# Side-chain swaps in a minibinder against a bacterial DNA polymerase

Target, a bacterial DNA polymerase sequence: MQAACRRARAASPVSSEAAQRGELVEQAREAAALLKGRFRAARVVLFGSLAHGAWSGHDSDVDLAVEGVCGDDYWRAWEEVEAIFGRRSVDLIALETASSSLRAAVDRYGVTL

Starting binder: SNYRRRILERIYRSLRRRMKKYGKFDEELVRREFEEIAKKFEETGDMEELKKDPQKKISAIIN

The two are predicted to dock like this:
Amino acid sequence: MQAACRRARAASPVSSEAAQRGELVEQAREAAALLKGRFRAARVVLFGSLAHGAWSGHDSDVDLAVEGVCGDDYWRAWEEVEAIFGRRSVDLIALETASSSLRAAVDRYGVTL
Amino acid sequence: SNYRRRILERIYRSLRRRMKKYGKFDEELVRREFEEIAKKFEETGDMEELKKDPQKKISAIIN
């Protein structure tokens, strides 16, 4: 029933940076699900260059902010989140301890996950 | 302990990356600030203060 002749090769030369960025954003969504489900995070926000579209493939930063991870669970959460990203380092910022200017920047420019 | 060492390694990487981001990058300064955090943690074992220490260092450096 299907018209099988799909147009063209799919071969847009997708920028490898765009593909990498998309993969990292999906990994950030996985991290948010883990933080909310296992560590009871109330809010997880992607911020930094990955959130703004200024990210480049040579920049290894992944910046996440979290609210509601209690006590020493924060350190275990950071370790588990980093494992999702493999060899890439992740900053996991506890919003409860962030400066007001950092919190404002996260709130204004971040992407809530 | 191995767990505490892994925590301190993450703190070092995060501190270095943030100091570089703000244009106040000097490898010797990063080491000094990190050693203060690490020494305090080794002496006190205070995991809650350890959450705050890197942000305090970053805030002091940009001001």

All structures and outcomes were computed, with each effect inferred by comparing predicted interfaces rather than measured.

## Design 1

Binder Arg18 was changed to Met and Lys51 to Ser. Arg18 had formed a salt bridge with target Asp91, while Lys51 lay against target Tyr74 and Trp75 and hydrogen-bonded to the Gly71 backbone. The variant was a weaker predicted binder than the starting design, which remained the current lead. Both new residues retained packing, but losing the salt bridge, the hydrogen bond or both probably hurt.

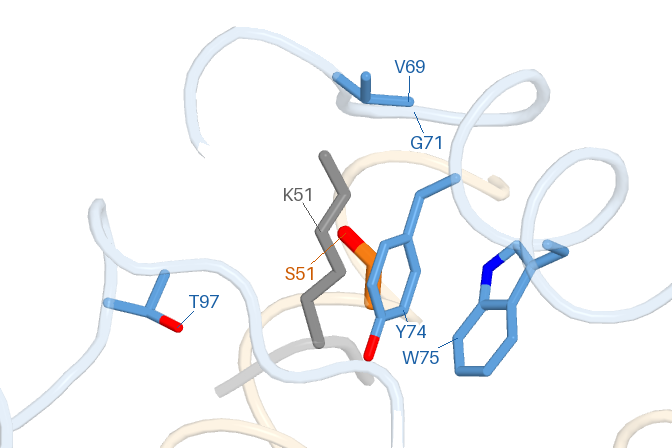
Lys51 to Ser near target Gly71, Tyr74 and Trp75, with the old side chain gray, the new one orange and target residues blue. Throughout, dashed lines are the polar contacts of just the one model drawn; some don't hold up in repeat predictions, and the text doesn't count them.

## Design 2

The swaps were Arg10 to Lys and Glu48 to Val. Arg10 had rested on target Trp78 and paired with Glu79 and Glu82; Glu48 sat near the like-charged target Asp72. In predicted binding, this design was far inferior to the current lead and was dropped. No reliable complex emerged, leaving the cause unresolved.

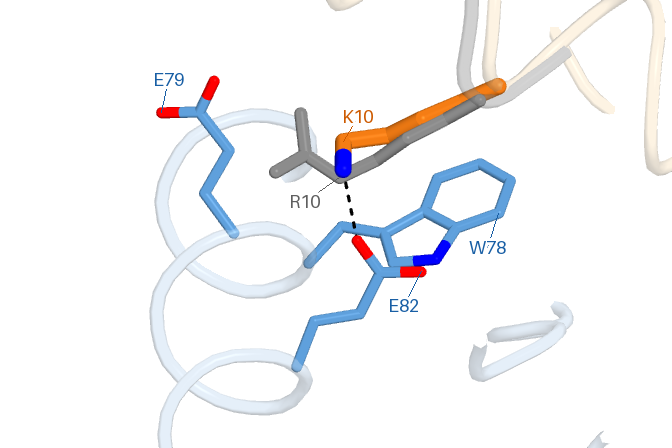
Arg10 to Lys near target Trp78, Glu79 and Glu82.

## Design 3

Tyr3 was changed to Phe and Ser59 to Asn. Tyr3 had only grazed target Asp72, Trp75, Arg76 and Glu79, and Ser59 only Ser99. This design was predicted to bind better and became the current lead. Phe3 settled against target Trp75 and Arg76, while Asn59 remained marginal. Closer packing may have helped, but neither swap was isolated.

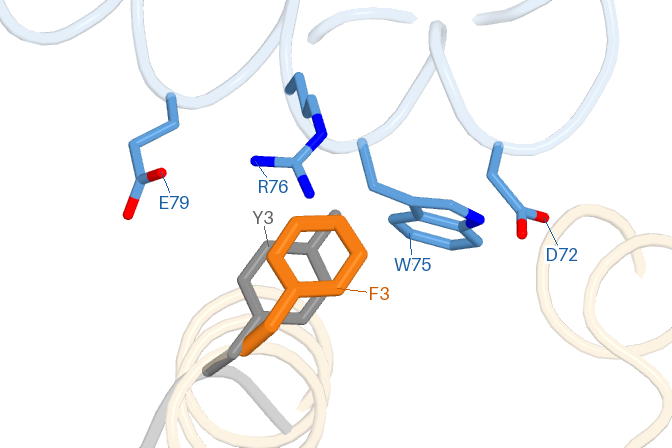
Tyr3 to Phe near target Trp75 and Arg76.

## Design 4

Pro54, in the binder's third helix and without a stable target contact, was changed to Phe. With this swap, the binder was predicted to hold the target much more tightly, and it became the current lead. Phe54 packed against target Trp75 and Trp78. Covering these large aromatic surfaces probably drove the gain, and removing a proline may also have steadied the helix.

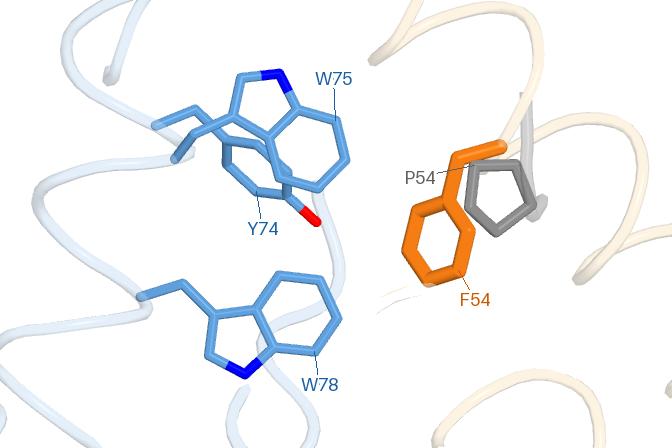
Pro54 to Phe near target Trp75 and Trp78, with the old binder laid onto the new pose.

## Design 5

The swaps were Arg17 to Ile and Ile62 to Arg. Arg17 had formed salt bridges with target Asp61 and Asp91, and Ile62 had contacted target Leu102. The pair was predicted to reduce affinity and was not kept. Ile17 made little contact, while Arg62 paired with target Asp63 and Asp91. These new bridges apparently did not repay the lost charge pairing and hydrophobic contact.

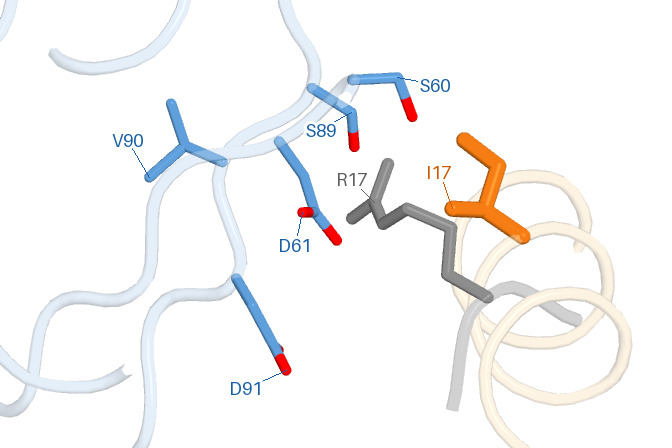
Arg17 to Ile near target Asp61, Ser89 and Asp91.

## Design 6

Ile7, which touched target Trp75, and Arg18, which now bridged to target Asp63 and Asp91, were both changed to Leu. In the prediction, this design underperformed the current lead and was set aside. Leu7 still reached Trp75, but Leu18 merely rested on Asp91. As in design 1, an uncharged residue 18 probably suited this acidic patch poorly.

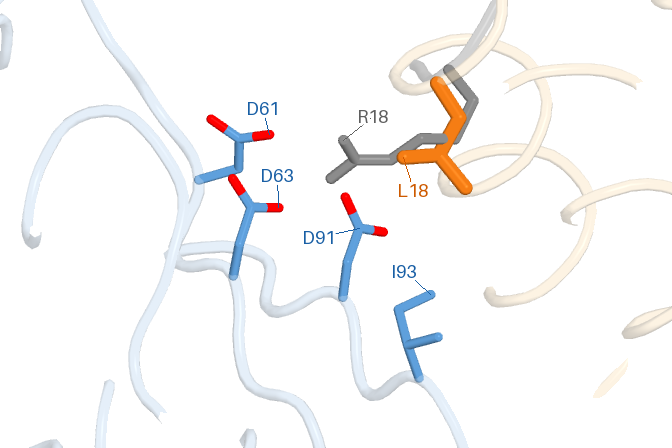
Arg18 to Leu near target Asp63 and Asp91.

## Design 7

Phe3, lying against target Trp75, Arg76 and Glu79, was changed to Trp, and Arg17, paired with target Asp61 and Asp91, to Lys. The variant was about as effective a predicted binder as the current lead, which was retained. Trp3 contacted target Asp72 and Arg76. Lys17 preserved both salt bridges and added one to target Asp63, suggesting that either basic residue could serve here.

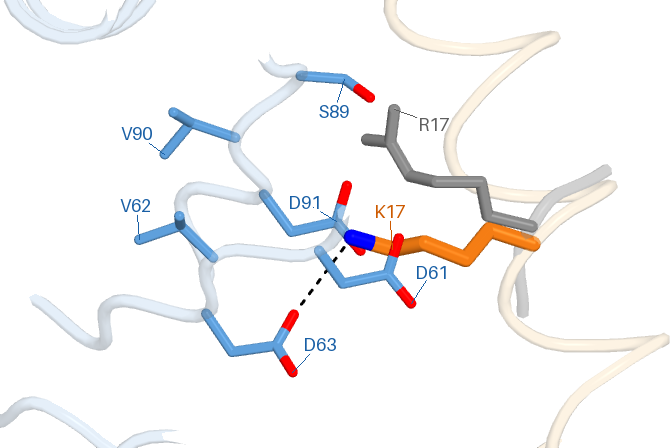
Arg17 to Lys near target Asp61, Asp63 and Asp91.

## Design 8

The swaps were Met47 to Val and Asn63 to His. Met47 had packed against target Asp72 and Trp75, with a backbone hydrogen bond to the latter; the terminal Asn63 hydrogen-bonded to target Ser101. Predicted binding was inferior to that of the current lead, and both swaps were discarded. Val47 kept those contacts, but His63 only brushed Ser101, and binder Lys21 lost its salt bridge to target Asp63. The missing hydrogen bond may have contributed.

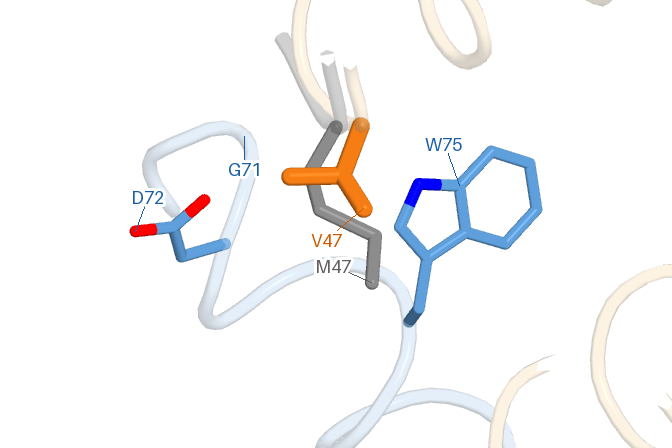
Met47 to Val near target Gly71, Asp72 and Trp75.

## Design 9

Arg10 was changed to Glu and Arg13 to Thr. Both arginines had paired with target Glu82; Arg10 also engaged Trp78 and Glu79, and Arg13 hydrogen-bonded to Ser89. Relative to the current lead, this design was predicted to bind far worse and was abandoned. Glu10 still touched Trp78 but placed a negative charge beside Glu82, and Thr13 made no lasting contact. Repulsion probably compounded the loss of the salt bridges.

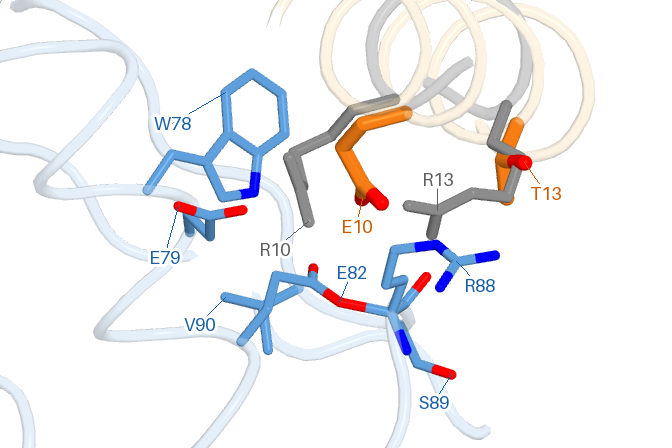
Arg10 to Glu and Arg13 to Thr near target Trp78, Glu79, Glu82 and Ser89.

## Design 10

Ile11, a first-helix residue touching target Trp75, was changed to Val. The binder was then predicted to hold the target about as before, so the current lead stood. Val11 still contacted Trp75, suggesting that the extra carbon of isoleucine was dispensable.

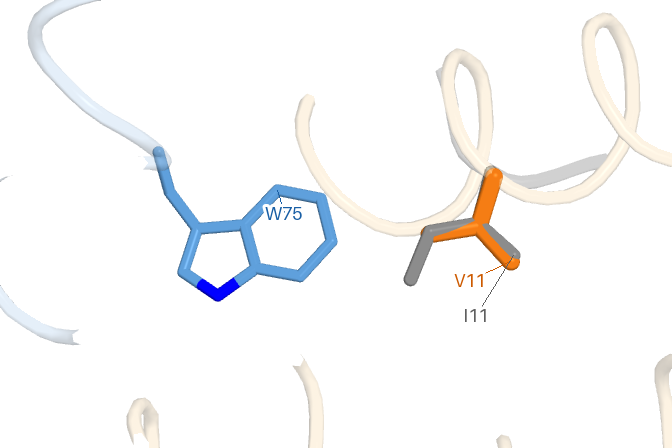
Ile11 to Val beside target Trp75.

## Design 11

Arg10, which lay across target Trp78, Glu79 and Glu82 and formed salt bridges with both glutamates, was changed to Phe. The swap was predicted to roughly preserve affinity and was not carried forward. Phe10 packed against the same residues without any charge pairing. A positive charge was thus apparently not essential, perhaps because a flat ring covered this surface well.

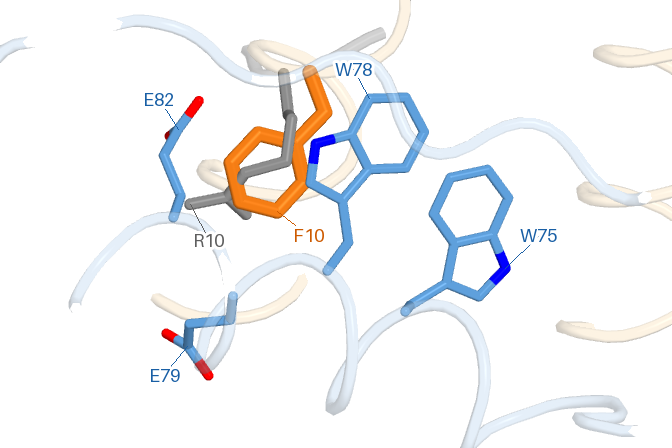
Arg10 to Phe near target Trp78, Glu79 and Glu82.

## Design 12

The swaps were Arg13 to His and Leu50 to Tyr. Arg13 had engaged target Glu82 and Ser89, and Leu50 had touched target Trp75. The predicted standing was far below the current lead, which was kept. Tyr50 still met Trp75, but His13 lost steady contact, and binder Arg10 lost its bridge to target Glu79. Shorter, largely uncharged histidine probably could not replace arginine, although the bulkier tyrosine may have shared the blame.

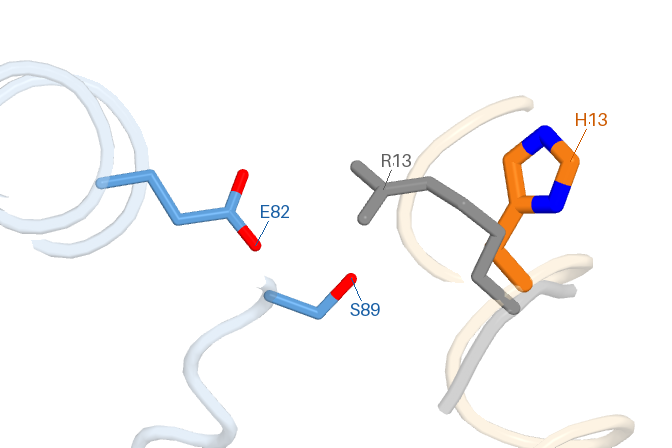
Arg13 to His near target Glu82 and Ser89.

## Design 13

Gln55, which touched target Thr97 and hydrogen-bonded to the Ala94 backbone, was changed to Ile. The variant was a comparable predicted binder and did not displace the current lead. Ile55 packed against target Ile93, Ala94 and Thr97, so nonpolar contact seemingly offset the lost hydrogen bond.

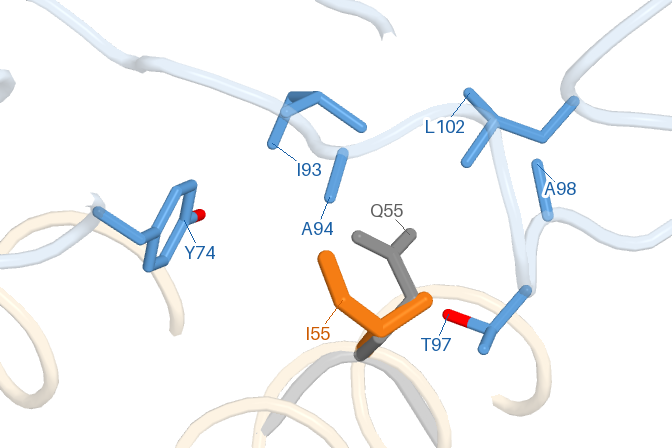
Gln55 to Ile near target Ile93, Ala94 and Thr97.

## Design 14

Ile7 was changed to Lys and Ser14 to Pro. Ile7 had contacted target Trp75, while Ser14 lay against target Trp78 and hydrogen-bonded to Asp91. Predicted binding was far inferior to that of the current lead, and neither swap was kept. No dependable pose was obtained. Proline could have disrupted the first helix, and lysine may have put a charge in a hydrophobic contact.

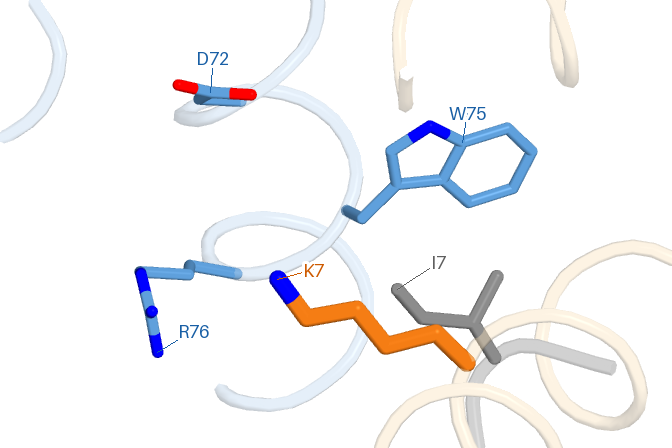
Ile7 to Lys near target Asp72, Trp75 and Arg76, with the variant laid onto the earlier design's pose.

## Design 15

Lys51, which lay along target Tyr74 and Trp75 and now hydrogen-bonded to the Val69 backbone, was changed to Asn. This design was predicted to bind much worse than the current lead and was dropped. Asn51 touched and hydrogen-bonded to Trp75 but reached neither Tyr74 nor Val69. Lysine's length probably mattered, letting it line the rings while its amine reached the backbone, which Ser in design 1 had also failed to do.

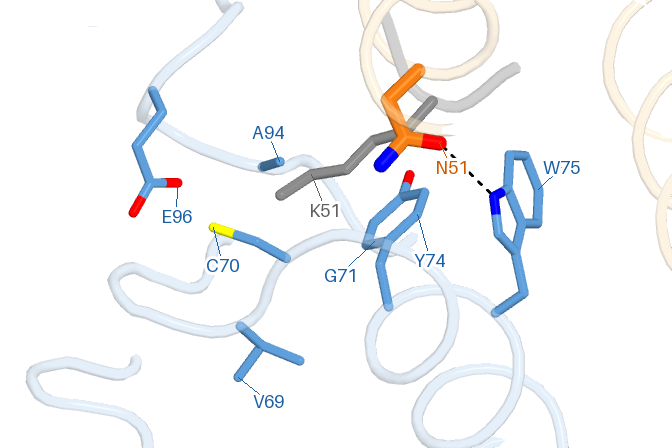
Lys51 to Asn near target Val69, Tyr74 and Trp75.

## Design 16

Phe3, in contact with target Trp75, Arg76 and Glu79, was changed to Val. The binder was predicted to hold the target much as before, leaving the current lead in place. Val3 made no persistent contact, so packing here apparently contributed little. This also cautioned against crediting the gain in design 3 to the phenylalanine's contacts.

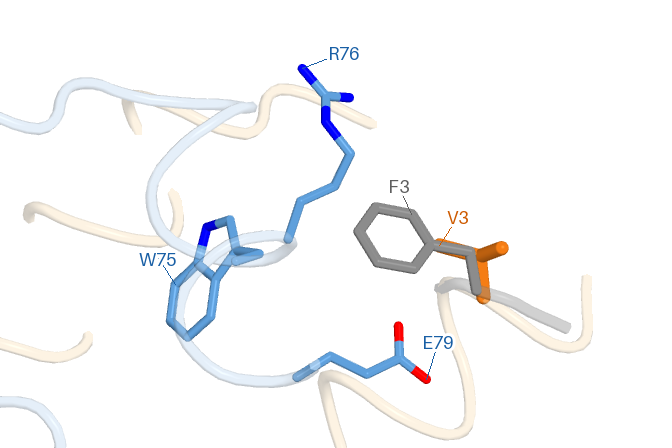
Phe3 to Val near target Trp75, Arg76 and Glu79.

## Design 17

The swaps were Ile7 to Val and Gln55 to Met. Ile7 had touched target Trp75, and Gln55 had engaged target Thr97 and the Ala94 backbone. The pair was predicted to enhance affinity and became the current lead. Val7 retained Trp75, while Met55 spread across target Ile93, Ala94, Thr97 and Ala98. Flexible methionine reached Ala98 where Ile55 had not, which may have helped, although Val7 could also have contributed.

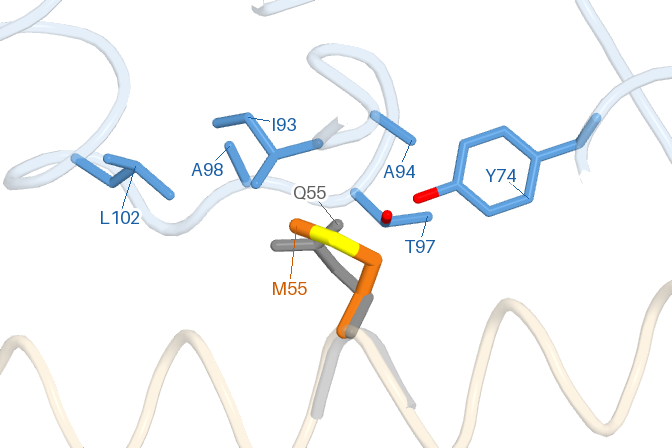
Gln55 to Met near target Ile93, Ala94, Thr97 and Ala98.

## Final binder and preferences of the target

Design 17 was the best overall and was predicted to bind far better than the starting binder. It carried Tyr3 to Phe, Ile7 to Val, Pro54 to Phe, Gln55 to Met and Ser59 to Asn.

Final binder: SNFRRRVLERIYRSLRRRMKKYGKFDEELVRREFEEIAKKFEETGDMEELKKDFMKKINAIIN

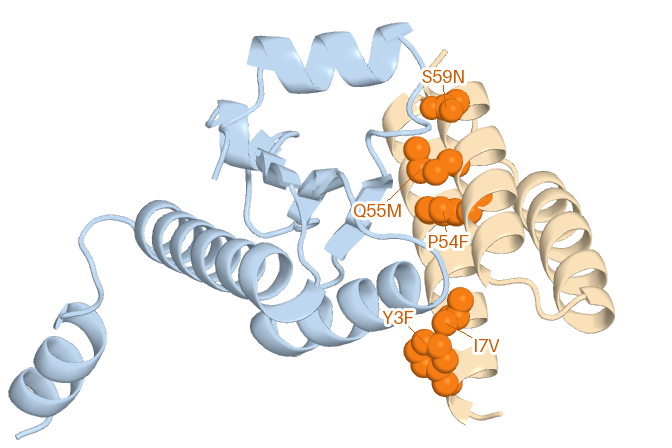
The final complex, with the target pale blue, the binder pale orange and side chains that differ from the start as orange spheres.

The predictions favored covering target Trp75 and Trp78 with nonpolar side chains, most clearly an aromatic at binder position 54, supported by aliphatic residues at 7, 11, 47 and 50. They favored the long Lys51 beside target Tyr74 and, less certainly, Met55 over target Ile93 to Ala98. Binder position 10 accepted Arg or Phe, and position 3 was permissive.

Around the target's acidic residues, the predictions favored basic side chains: Arg13 facing Glu82, and Arg or Lys at 17 with Arg18 facing Asp61, Asp63 and Asp91. The clearest change to avoid was shortening Lys51 to Asn. Paired swaps also argued against removing the charge at 13, 17 or 18, placing an acid at 10, or introducing Lys7 with Pro14 into the first helix.